A minibinder against a VapC family toxin

The starting design was a 94-residue minibinder set against a VapC family toxin of a type II toxin-antitoxin system from Acidobacteriota. All structures and binding outcomes here were estimated by computation, and none was measured.

Target sequence, possibly one domain of the protein: MNLLIDTDVLSFTYKKDSRSTLYESYLKENFLIISFMTLAELNLWTLRNNWGEKRKNNLAEFLKDYLVIYADEKLCEIWAEIKSDAHRKGRPIETADAWVAAVALMFNIPLVTNNRKHFENVGNLQIISEA

Starting binder: MTEDERAVERQQQRDAERLGRELGIEADDVKAMVQYLSRNQGPKVWRDIKEELERRLNNGGVEEYELQRAAQKVVVIYFDYKNGMERARARARQ

The two are predicted to dock like this:
């Protein structure tokens, strides 16, 4: 199975947070994909916590098991459709979440997240959540 | 094989040829990596694809960002083929 991993679940796994055990079976035997937006959020996290080069390199090594999907014209179109549809429904979606959802929809793969409510109104999105 | 399925196959060939020219590698090597994605599972698959691309693109000068971007282009071909074939096969069953 090919899975898109949201930032929160990836963070649990990296930190070995107790919540990571809820997602372990999904991550063990599957192809793992993250959005460029997750990469951006992780980079922000390292800055906010004043990580030195050694810690940042450890994260980079961990991320080699993930495929990072960067924005292209098609992803931008999907993102805009998600934002427009959410606005029409009166349930706007955060910009970062829309990029994550856009990758999942582009490849027609499930999103693994601990924040189901952030994504539950995105049409055609399969959500896997243990929250 | 239906005409819809043949069209998906032709598109994959064109995509592999285009990417091969872009990256300076053979189209057959692109197709081999797509085949690898079809037959293999687990977290090491992305490392394997990136290592293959590193061997073919440069003998040690390729940055991780560049490998991720190249791997993404291979994976787009893989998903387009996989999802396109699933749709074509679904139409054939109607």
């Amino acid at each position: 199975m090919n899975l898109l991993i949201d930032t929160d679940v990836l963070s649990f796994t990296y930190k070995k947070d107790s919540r990571s055990t809820l997602y372990e079976s999904y991550l063990k035997e599957n192809f793992l994909i993250i959005s460029f937006m997750t990469l951006a959020e992780l980079n922000l996290w390292t800055l906010r916590n004043n990580w030195g080069e050694k810690r940042k390199n450890n994260l980079a090594e961990f991320l080699k098991d993930y495929l990072v999907i960067y924005a292209d014209e098609k992803l931008c179109e999907i993102w805009a459709e998600i934002k427009s549809d959410a606005h029409r429904k009166g349930r706007p979606i955060e910009t970062a979440d829309a990029w994550v959802a856009a990758v999942a929809l582009m490849f027609n793969i499930p999103l693994v997240t601990n924040n189901r409510k952030h994504f539950e109104n995105v049409g055609n999105l399969q959500i896997i959540s243990e929250a | 094989m239906t005409e819809d399925e043949r069209a998906v196959e032709r598109q994959q060939q064109r995509d592999a040829e285009r990417l091969g020219r872009e990256l300076g590698i053979e189209a057959d090597d692109v197709k081999a990596m797509v085949q690898y994605l079809s037959r293999n599972q687990g977290p090491k698959v992305w490392r394997d694809i990136k290592e293959e691309l590193e061997r073919r693109l440069n003998n040690g000068g390729v940055e991780e960002y560049e490998l991720q971007r190249a791997a993404q282009k291979v994976v787009v071909i893989y998903f387009d083929y996989k999802n396109g074939m699933e749709r074509a096969r679904a139409r054939a069953r109607q």

The binder met the target with its third and fourth helices and the loop preceding them. Trp46 of helix 3 lay against target Phe31, Ile33 and Asp65 through Leu67, while its neighbour Arg47 formed salt bridges with target Glu61 and Asp65. Along helix 4, Gln68 and Gln72 hydrogen-bonded to the target's backbone, and Val75, Val76 and Phe79 covered a patch including target Leu67, Phe107 and Ile109. The starting design served as the first running best.

1. With E64V, the binder was predicted to bind about as strongly as before. Binder Glu64 had only grazed target Lys64, and valine made no lasting contact, so little seemed to be at stake. The mutation was not kept.

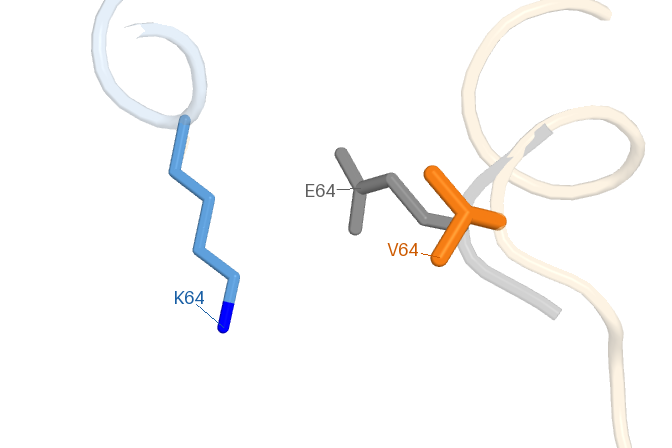
E64V beside target Lys64, with the old side chain gray, the new one orange and target residues blue, as in all the close-ups. Throughout, dashed lines are the polar contacts of just the one model drawn; only those that persist from model to model count as bonds in the text.

2. The next mutation was F79D, and the computed outcome was a decline in binding. The binder's phenylalanine had rested on target Asn2, Ile33, Phe107 and Ile109, and aspartate held none of them. A short, charged side chain was probably a poor match for this largely nonpolar patch.

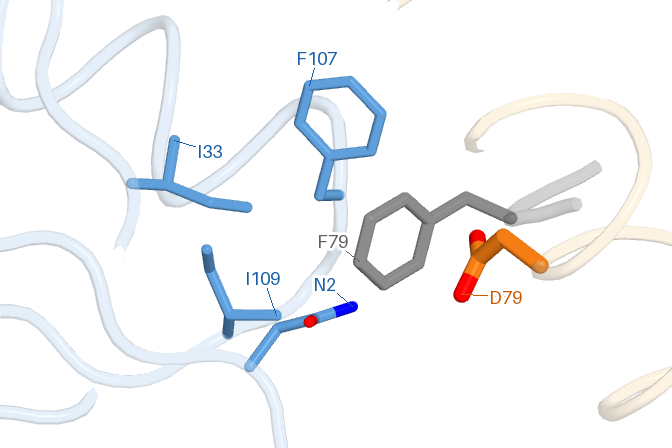
F79D with target Asn2, Ile33, Phe107 and Ile109.

3. For R47N, expected binding was on par with the running best's, which stayed in place. Asparagine gave up the salt bridges to target Glu61 and Asp65 and only brushed Lys64 and Asp65. The contacts did not explain why this loss was tolerated.

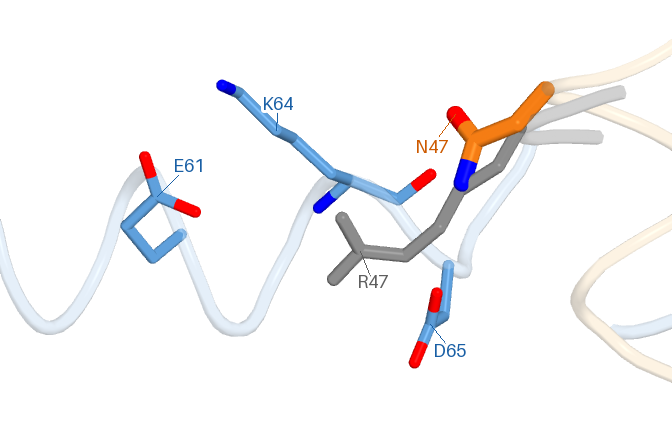
R47N with target Glu61, Lys64 and Asp65.

4. Given R47K+Y65L+D80Y, the binder was predicted to bind less strongly. Lysine preserved the charge of Arg47 but none of its contacts, leucine scarcely reached target Tyr70, on which binder Tyr65 had packed, and the new Tyr80 only skimmed target Lys74 and Met106. The binder's loop also lost contacts with target Phe31 and Asp65. No one mutation could be blamed.

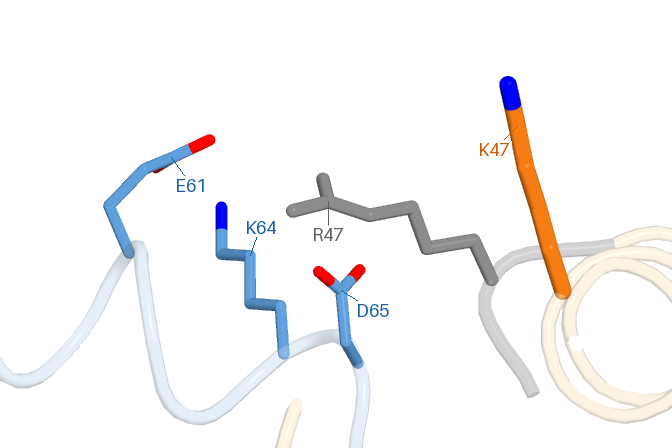
R47K with target Glu61, Lys64 and Asp65.

5. The binder received Y65R+Q68L+D80R, and modelled binding declined. Neither arginine found a steady partner. Leucine, whose side chain cannot form hydrogen bonds, lost those that Gln68 had made to the backbone of target Tyr66 and Val68, and barely met target Tyr70. The separate costs were unresolved.

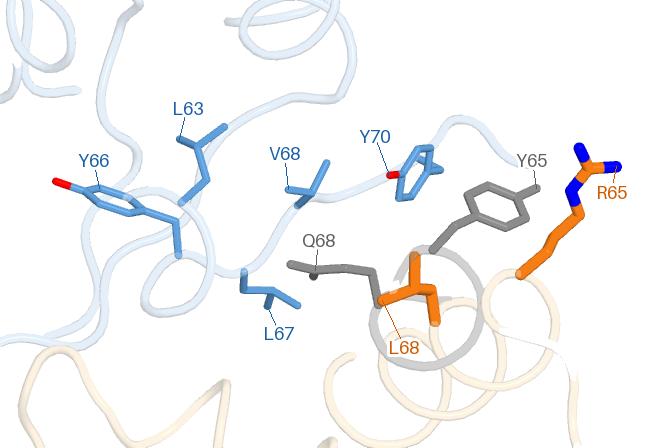
Q68L and Y65R with target Leu63, Tyr66, Leu67, Val68 and Tyr70.

6. For G42S+F79V+N83D, binding was expected to be weaker than the running best's. Ser42 stayed at the margin, as glycine had. Val79 just reached target Asn2 and Phe107, and Asp83 lost the hydrogen bond from Asn83 to that phenylalanine's backbone. A smaller side chain at 79 plausibly contributed, although it was not isolated.

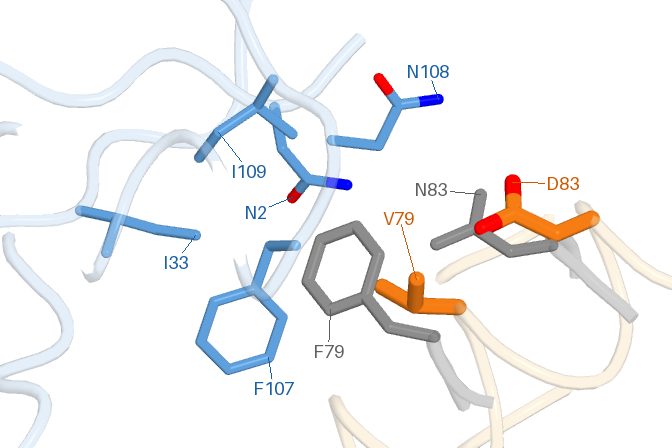
F79V and N83D with target Asn2, Ile33, Phe107, Asn108 and Ile109.

7. With Q68L alone, the binder was predicted to bind about as strongly, and the running best was unchanged. Leucine traded glutamine's backbone hydrogen bonds for packing on target Tyr70, perhaps an even exchange. This suggested that the decline in candidate 5 had required at least one of the arginines.

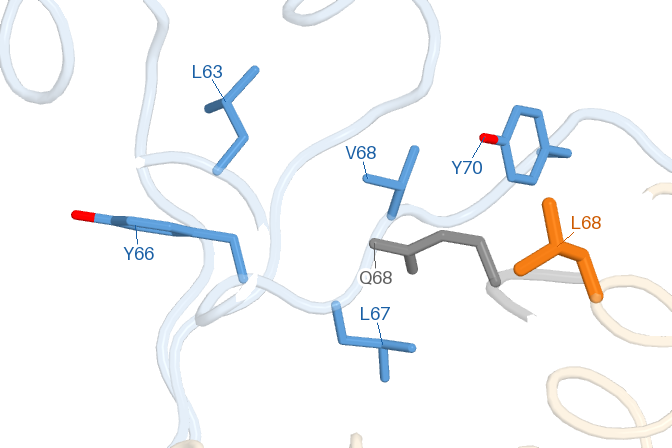
Q68L with target Leu63, Tyr66, Leu67, Val68 and Tyr70.

8. The mutation V45T was made, and the computed outcome was an improvement. Valine had packed on target Phe31, whereas threonine, similar in shape but polar, lay against target Asp65. Binder Trp46 and Arg47 gained backbone-to-backbone hydrogen bonds with target Asp65 and Lys64, and Ile49 settled on Phe31. This reseating apparently outweighed contacts lost at binder Gln41, Pro43 and Asn83. The candidate became the running best.

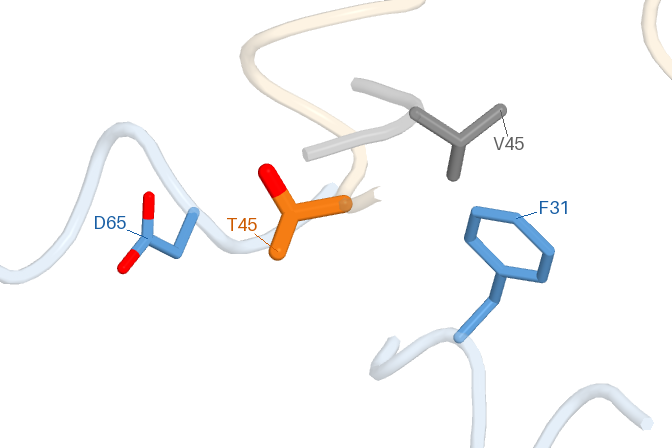
V45T with target Phe31 and Asp65.

9. For D80L, expected binding was far weaker than the running best's. Neither side chain held the target steadily, so direct contacts offered no explanation. Elsewhere, binder Lys50 and Gln68 lost their hydrogen bonds to the backbone of target Tyr66, hinting at an indirect effect on the pose.

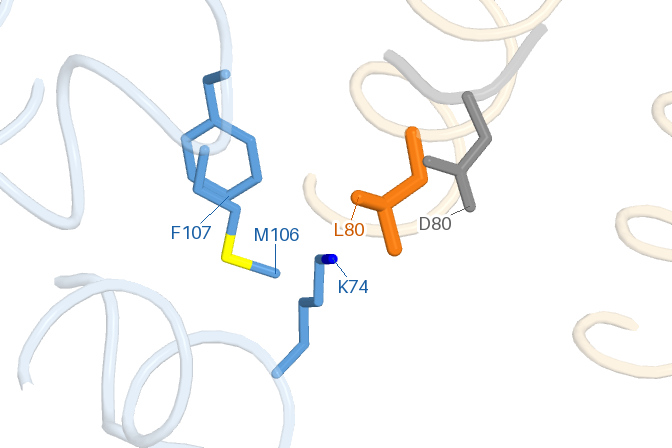
D80L with target Lys74, Met106 and Phe107.

10. Carrying W46V+Q68I+A71M, the binder was predicted to bind about as strongly. Valine retained packing on target Phe31, Tyr66 and Leu67 but lost tryptophan's contacts with Leu32 and Ile33. Isoleucine exchanged the hydrogen bonds of Gln68 for packing on target Tyr70, and methionine rested on target Leu67, which Ala71 had only grazed. Gains may have offset losses, and none of the mutations was kept.

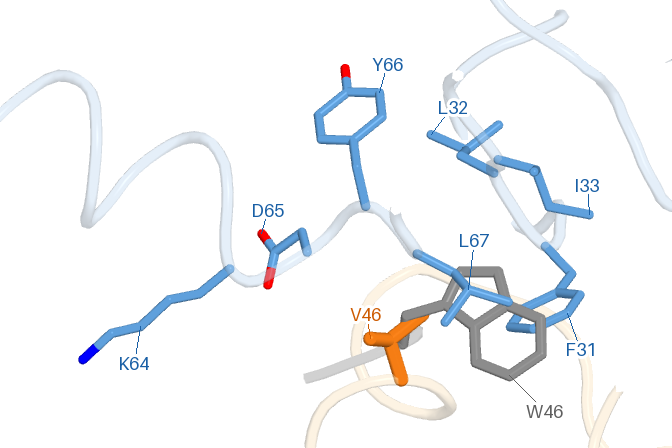
W46V with target Phe31, Leu32, Ile33, Lys64, Asp65, Tyr66 and Leu67.

11. The binder was given Y78G, and modelled binding declined sharply. Tyr78 had only brushed target Asn2, too small a contact to explain the result. Glycine, which favors helices poorly, may have loosened this stretch of helix 4, and the adjacent Phe79 did lose its packing on target Ile109.

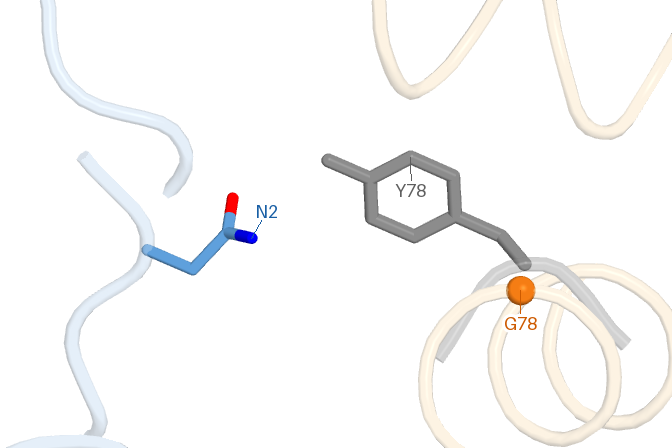
Y78G with target Asn2.

12. For N40D+R47Q+V75P, binding was expected to be far weaker than the running best's. The complex could not be modelled reliably, so the new contacts were unknown. Asn40 had been marginal, Arg47 had supplied salt bridges, and Val75 had packed on target Leu67 and Phe107. Proline within helix 4 was a plausible cause, since it interrupts helical hydrogen bonding, but it was not tested alone.

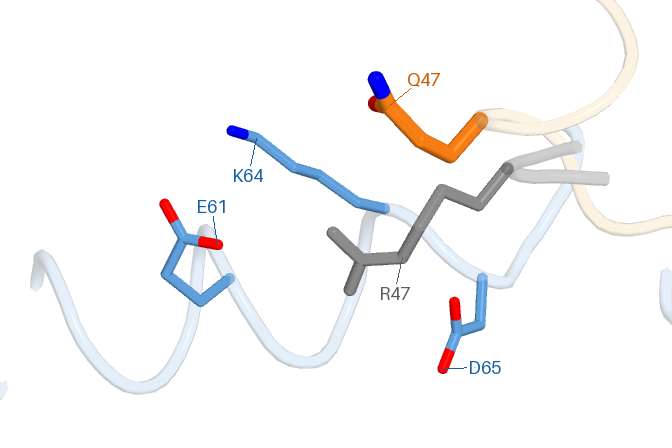
R47Q with target Glu61, Lys64 and Asp65.

13. With Q68N, the binder was predicted to bind far more strongly. Asparagine, shorter by a methylene group, kept the packing and backbone hydrogen bond at target Val68 while releasing Tyr66. Binder Pro43 and Glu64 now packed on target Phe31 and Lys64, and Trp46 exchanged its hydrogen bond to target Leu32 for one to Asn2. The shorter amide may have allowed a closer fit while preserving a bond that leucine and isoleucine could not make. This became the running best, carrying V45T+Q68N.

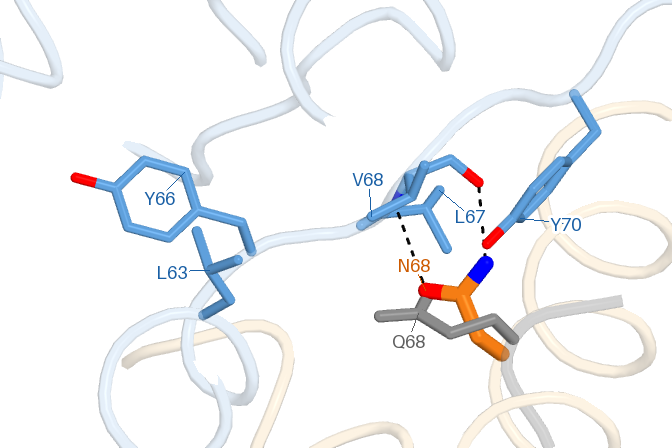
Q68N with target Leu63, Tyr66, Leu67, Val68 and Tyr70.

14. The mutation F79L followed, and the computed outcome was a decline. Leucine held target Phe107 but no longer reached Asn2 or Ile109. Together with the aspartate and valine variants, this suggested that the patch needed the breadth of an aromatic ring as well as nonpolar character.

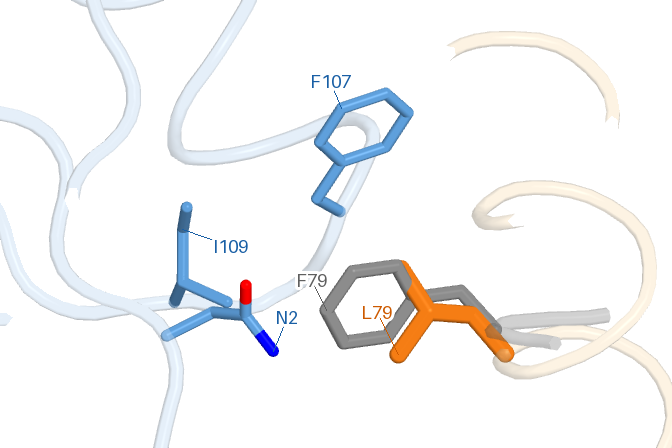
F79L with target Asn2, Phe107 and Ile109.

15. For R47N, now made in the V45T+Q68N background, expected binding was far weaker than the running best's. Asparagine kept its contacts with target Lys64 but lost the salt bridges to Glu61 and Asp65, and binder Trp46 returned from target Asn2 to Leu32. Since the same mutation had been neutral in candidate 3, the arginine's value appeared to depend on how the binder was seated.

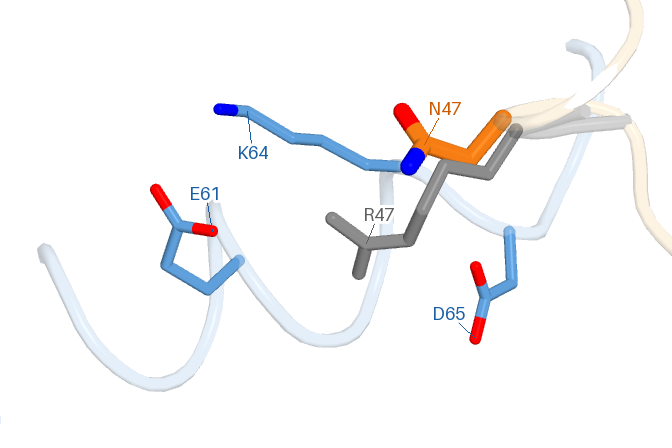
R47N with target Glu61, Lys64 and Asp65.

16. Edited by P43V, the binder was predicted to bind about as strongly. Valine lost proline's packing on target Phe31, but binder Leu37 and Gln41 took up contact with that ring, perhaps in compensation. The mutation was not carried forward.

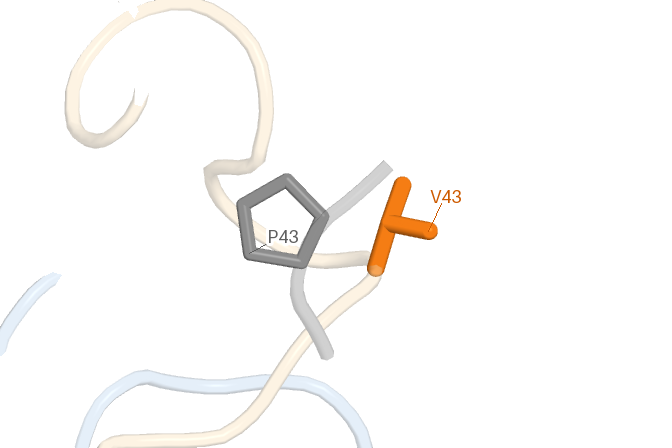
P43V, with the old binder laid onto the new pose and no target residue close enough to be drawn.

17. The binder received V76D, and the computed outcome was a steep decline, with no trustworthy pose. Valine had packed on target Phe107. Placing a carboxylate against that ring, and near target Asp72, would probably have brought both a desolvation cost and charge repulsion.

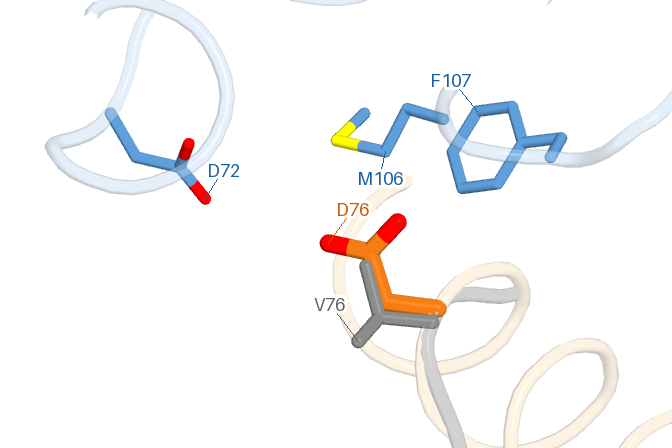
V76D laid onto the earlier design's pose, with target Asp72, Met106 and Phe107.

18. For R47N+Q72Y+F79I, binding was expected to be far weaker than the running best's, and no dependable pose emerged. R47N had already been costly alone, and isoleucine removed the ring at 79. Tyrosine replaced a glutamine that had packed on target Ile69 and hydrogen-bonded to the backbone of Tyr70, but its own effect could not be separated.

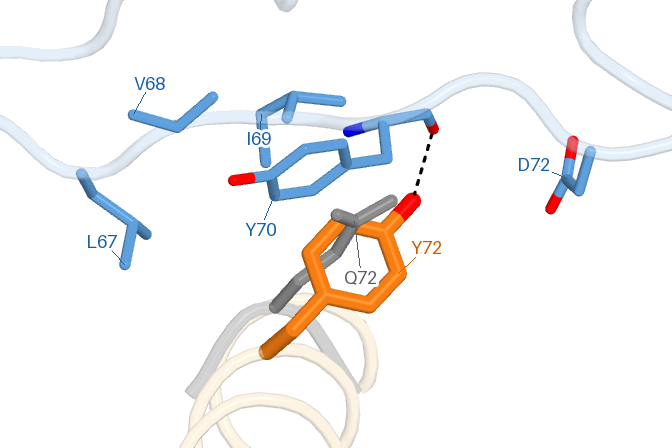
Q72Y with target Leu67, Val68, Ile69, Tyr70 and Asp72.

19. With K44P+G60P+A71G, the binder was predicted to bind more strongly. Like the residues they replaced, Pro44 only grazed target Phe31, Gly71 only grazed target Leu67, and Pro60 made no steady contact. Nearby, binder Pro43 gained packing on target Met1 and Asn2, and Thr45 moved from target Asp65 to Glu29. The prolines may have stiffened their loops, but no single mutation could be credited. All three were kept.

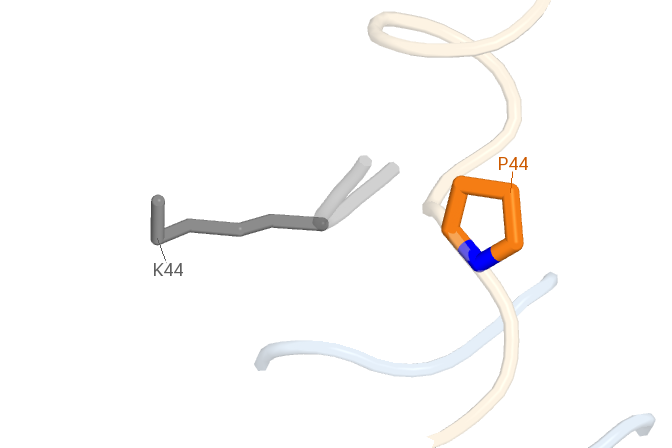
K44P, with the old binder laid onto the new pose and no target residue close enough to be drawn.

Candidate 19 was the best overall, carrying K44P+V45T+G60P+Q68N+A71G. Its interface was modelled with confidence, and its predicted binding was far stronger than the starting design's.

Final binder: MTEDERAVERQQQRDAERLGRELGIEADDVKAMVQYLSRNQGPPTWRDIKEELERRLNNPGVEEYELNRAGQKVVVIYFDYKNGMERARARARQ

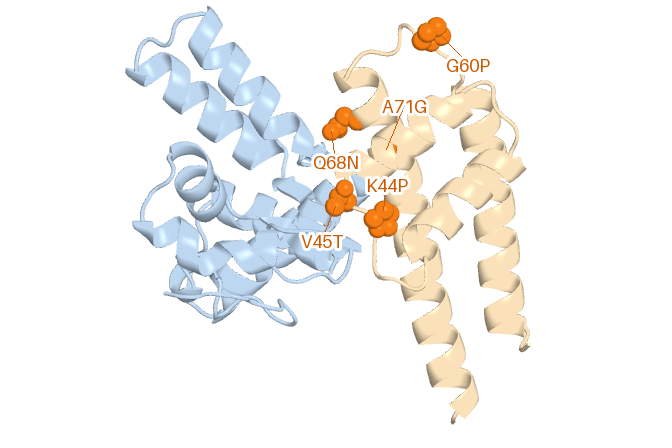
The final complex, with the target pale blue, the binder pale orange and the side chains that differ from the start as orange spheres.

The predictions favored a binder that covered the target's nonpolar surface and hydrogen-bonded to the backbone beside it. On helix 4, this meant an aromatic Phe79 across target Asn2, Phe107 and Ile109, supported by small nonpolar residues at 75 and 76. A short amide at binder position 68 suited the backbone of target Val68, while Gln72 engaged that of Tyr70. On helix 3, Trp46 covered target Phe31 and Leu67, although valine was tolerated there alongside other mutations. Arginine at 47, paired with target Asp65, was favored in the improved pose, and threonine was preferred to valine at 45.

The predictions disfavored acidic residues at binder positions 76 and 79, smaller side chains at 79 and, less certainly, proline within helix 4. They also argued for retaining Tyr78 and Asp80, the latter of which formed a salt bridge with target Lys74 in the final model. Both had looked marginal from their contacts, yet replacing either alone was predicted to weaken binding greatly.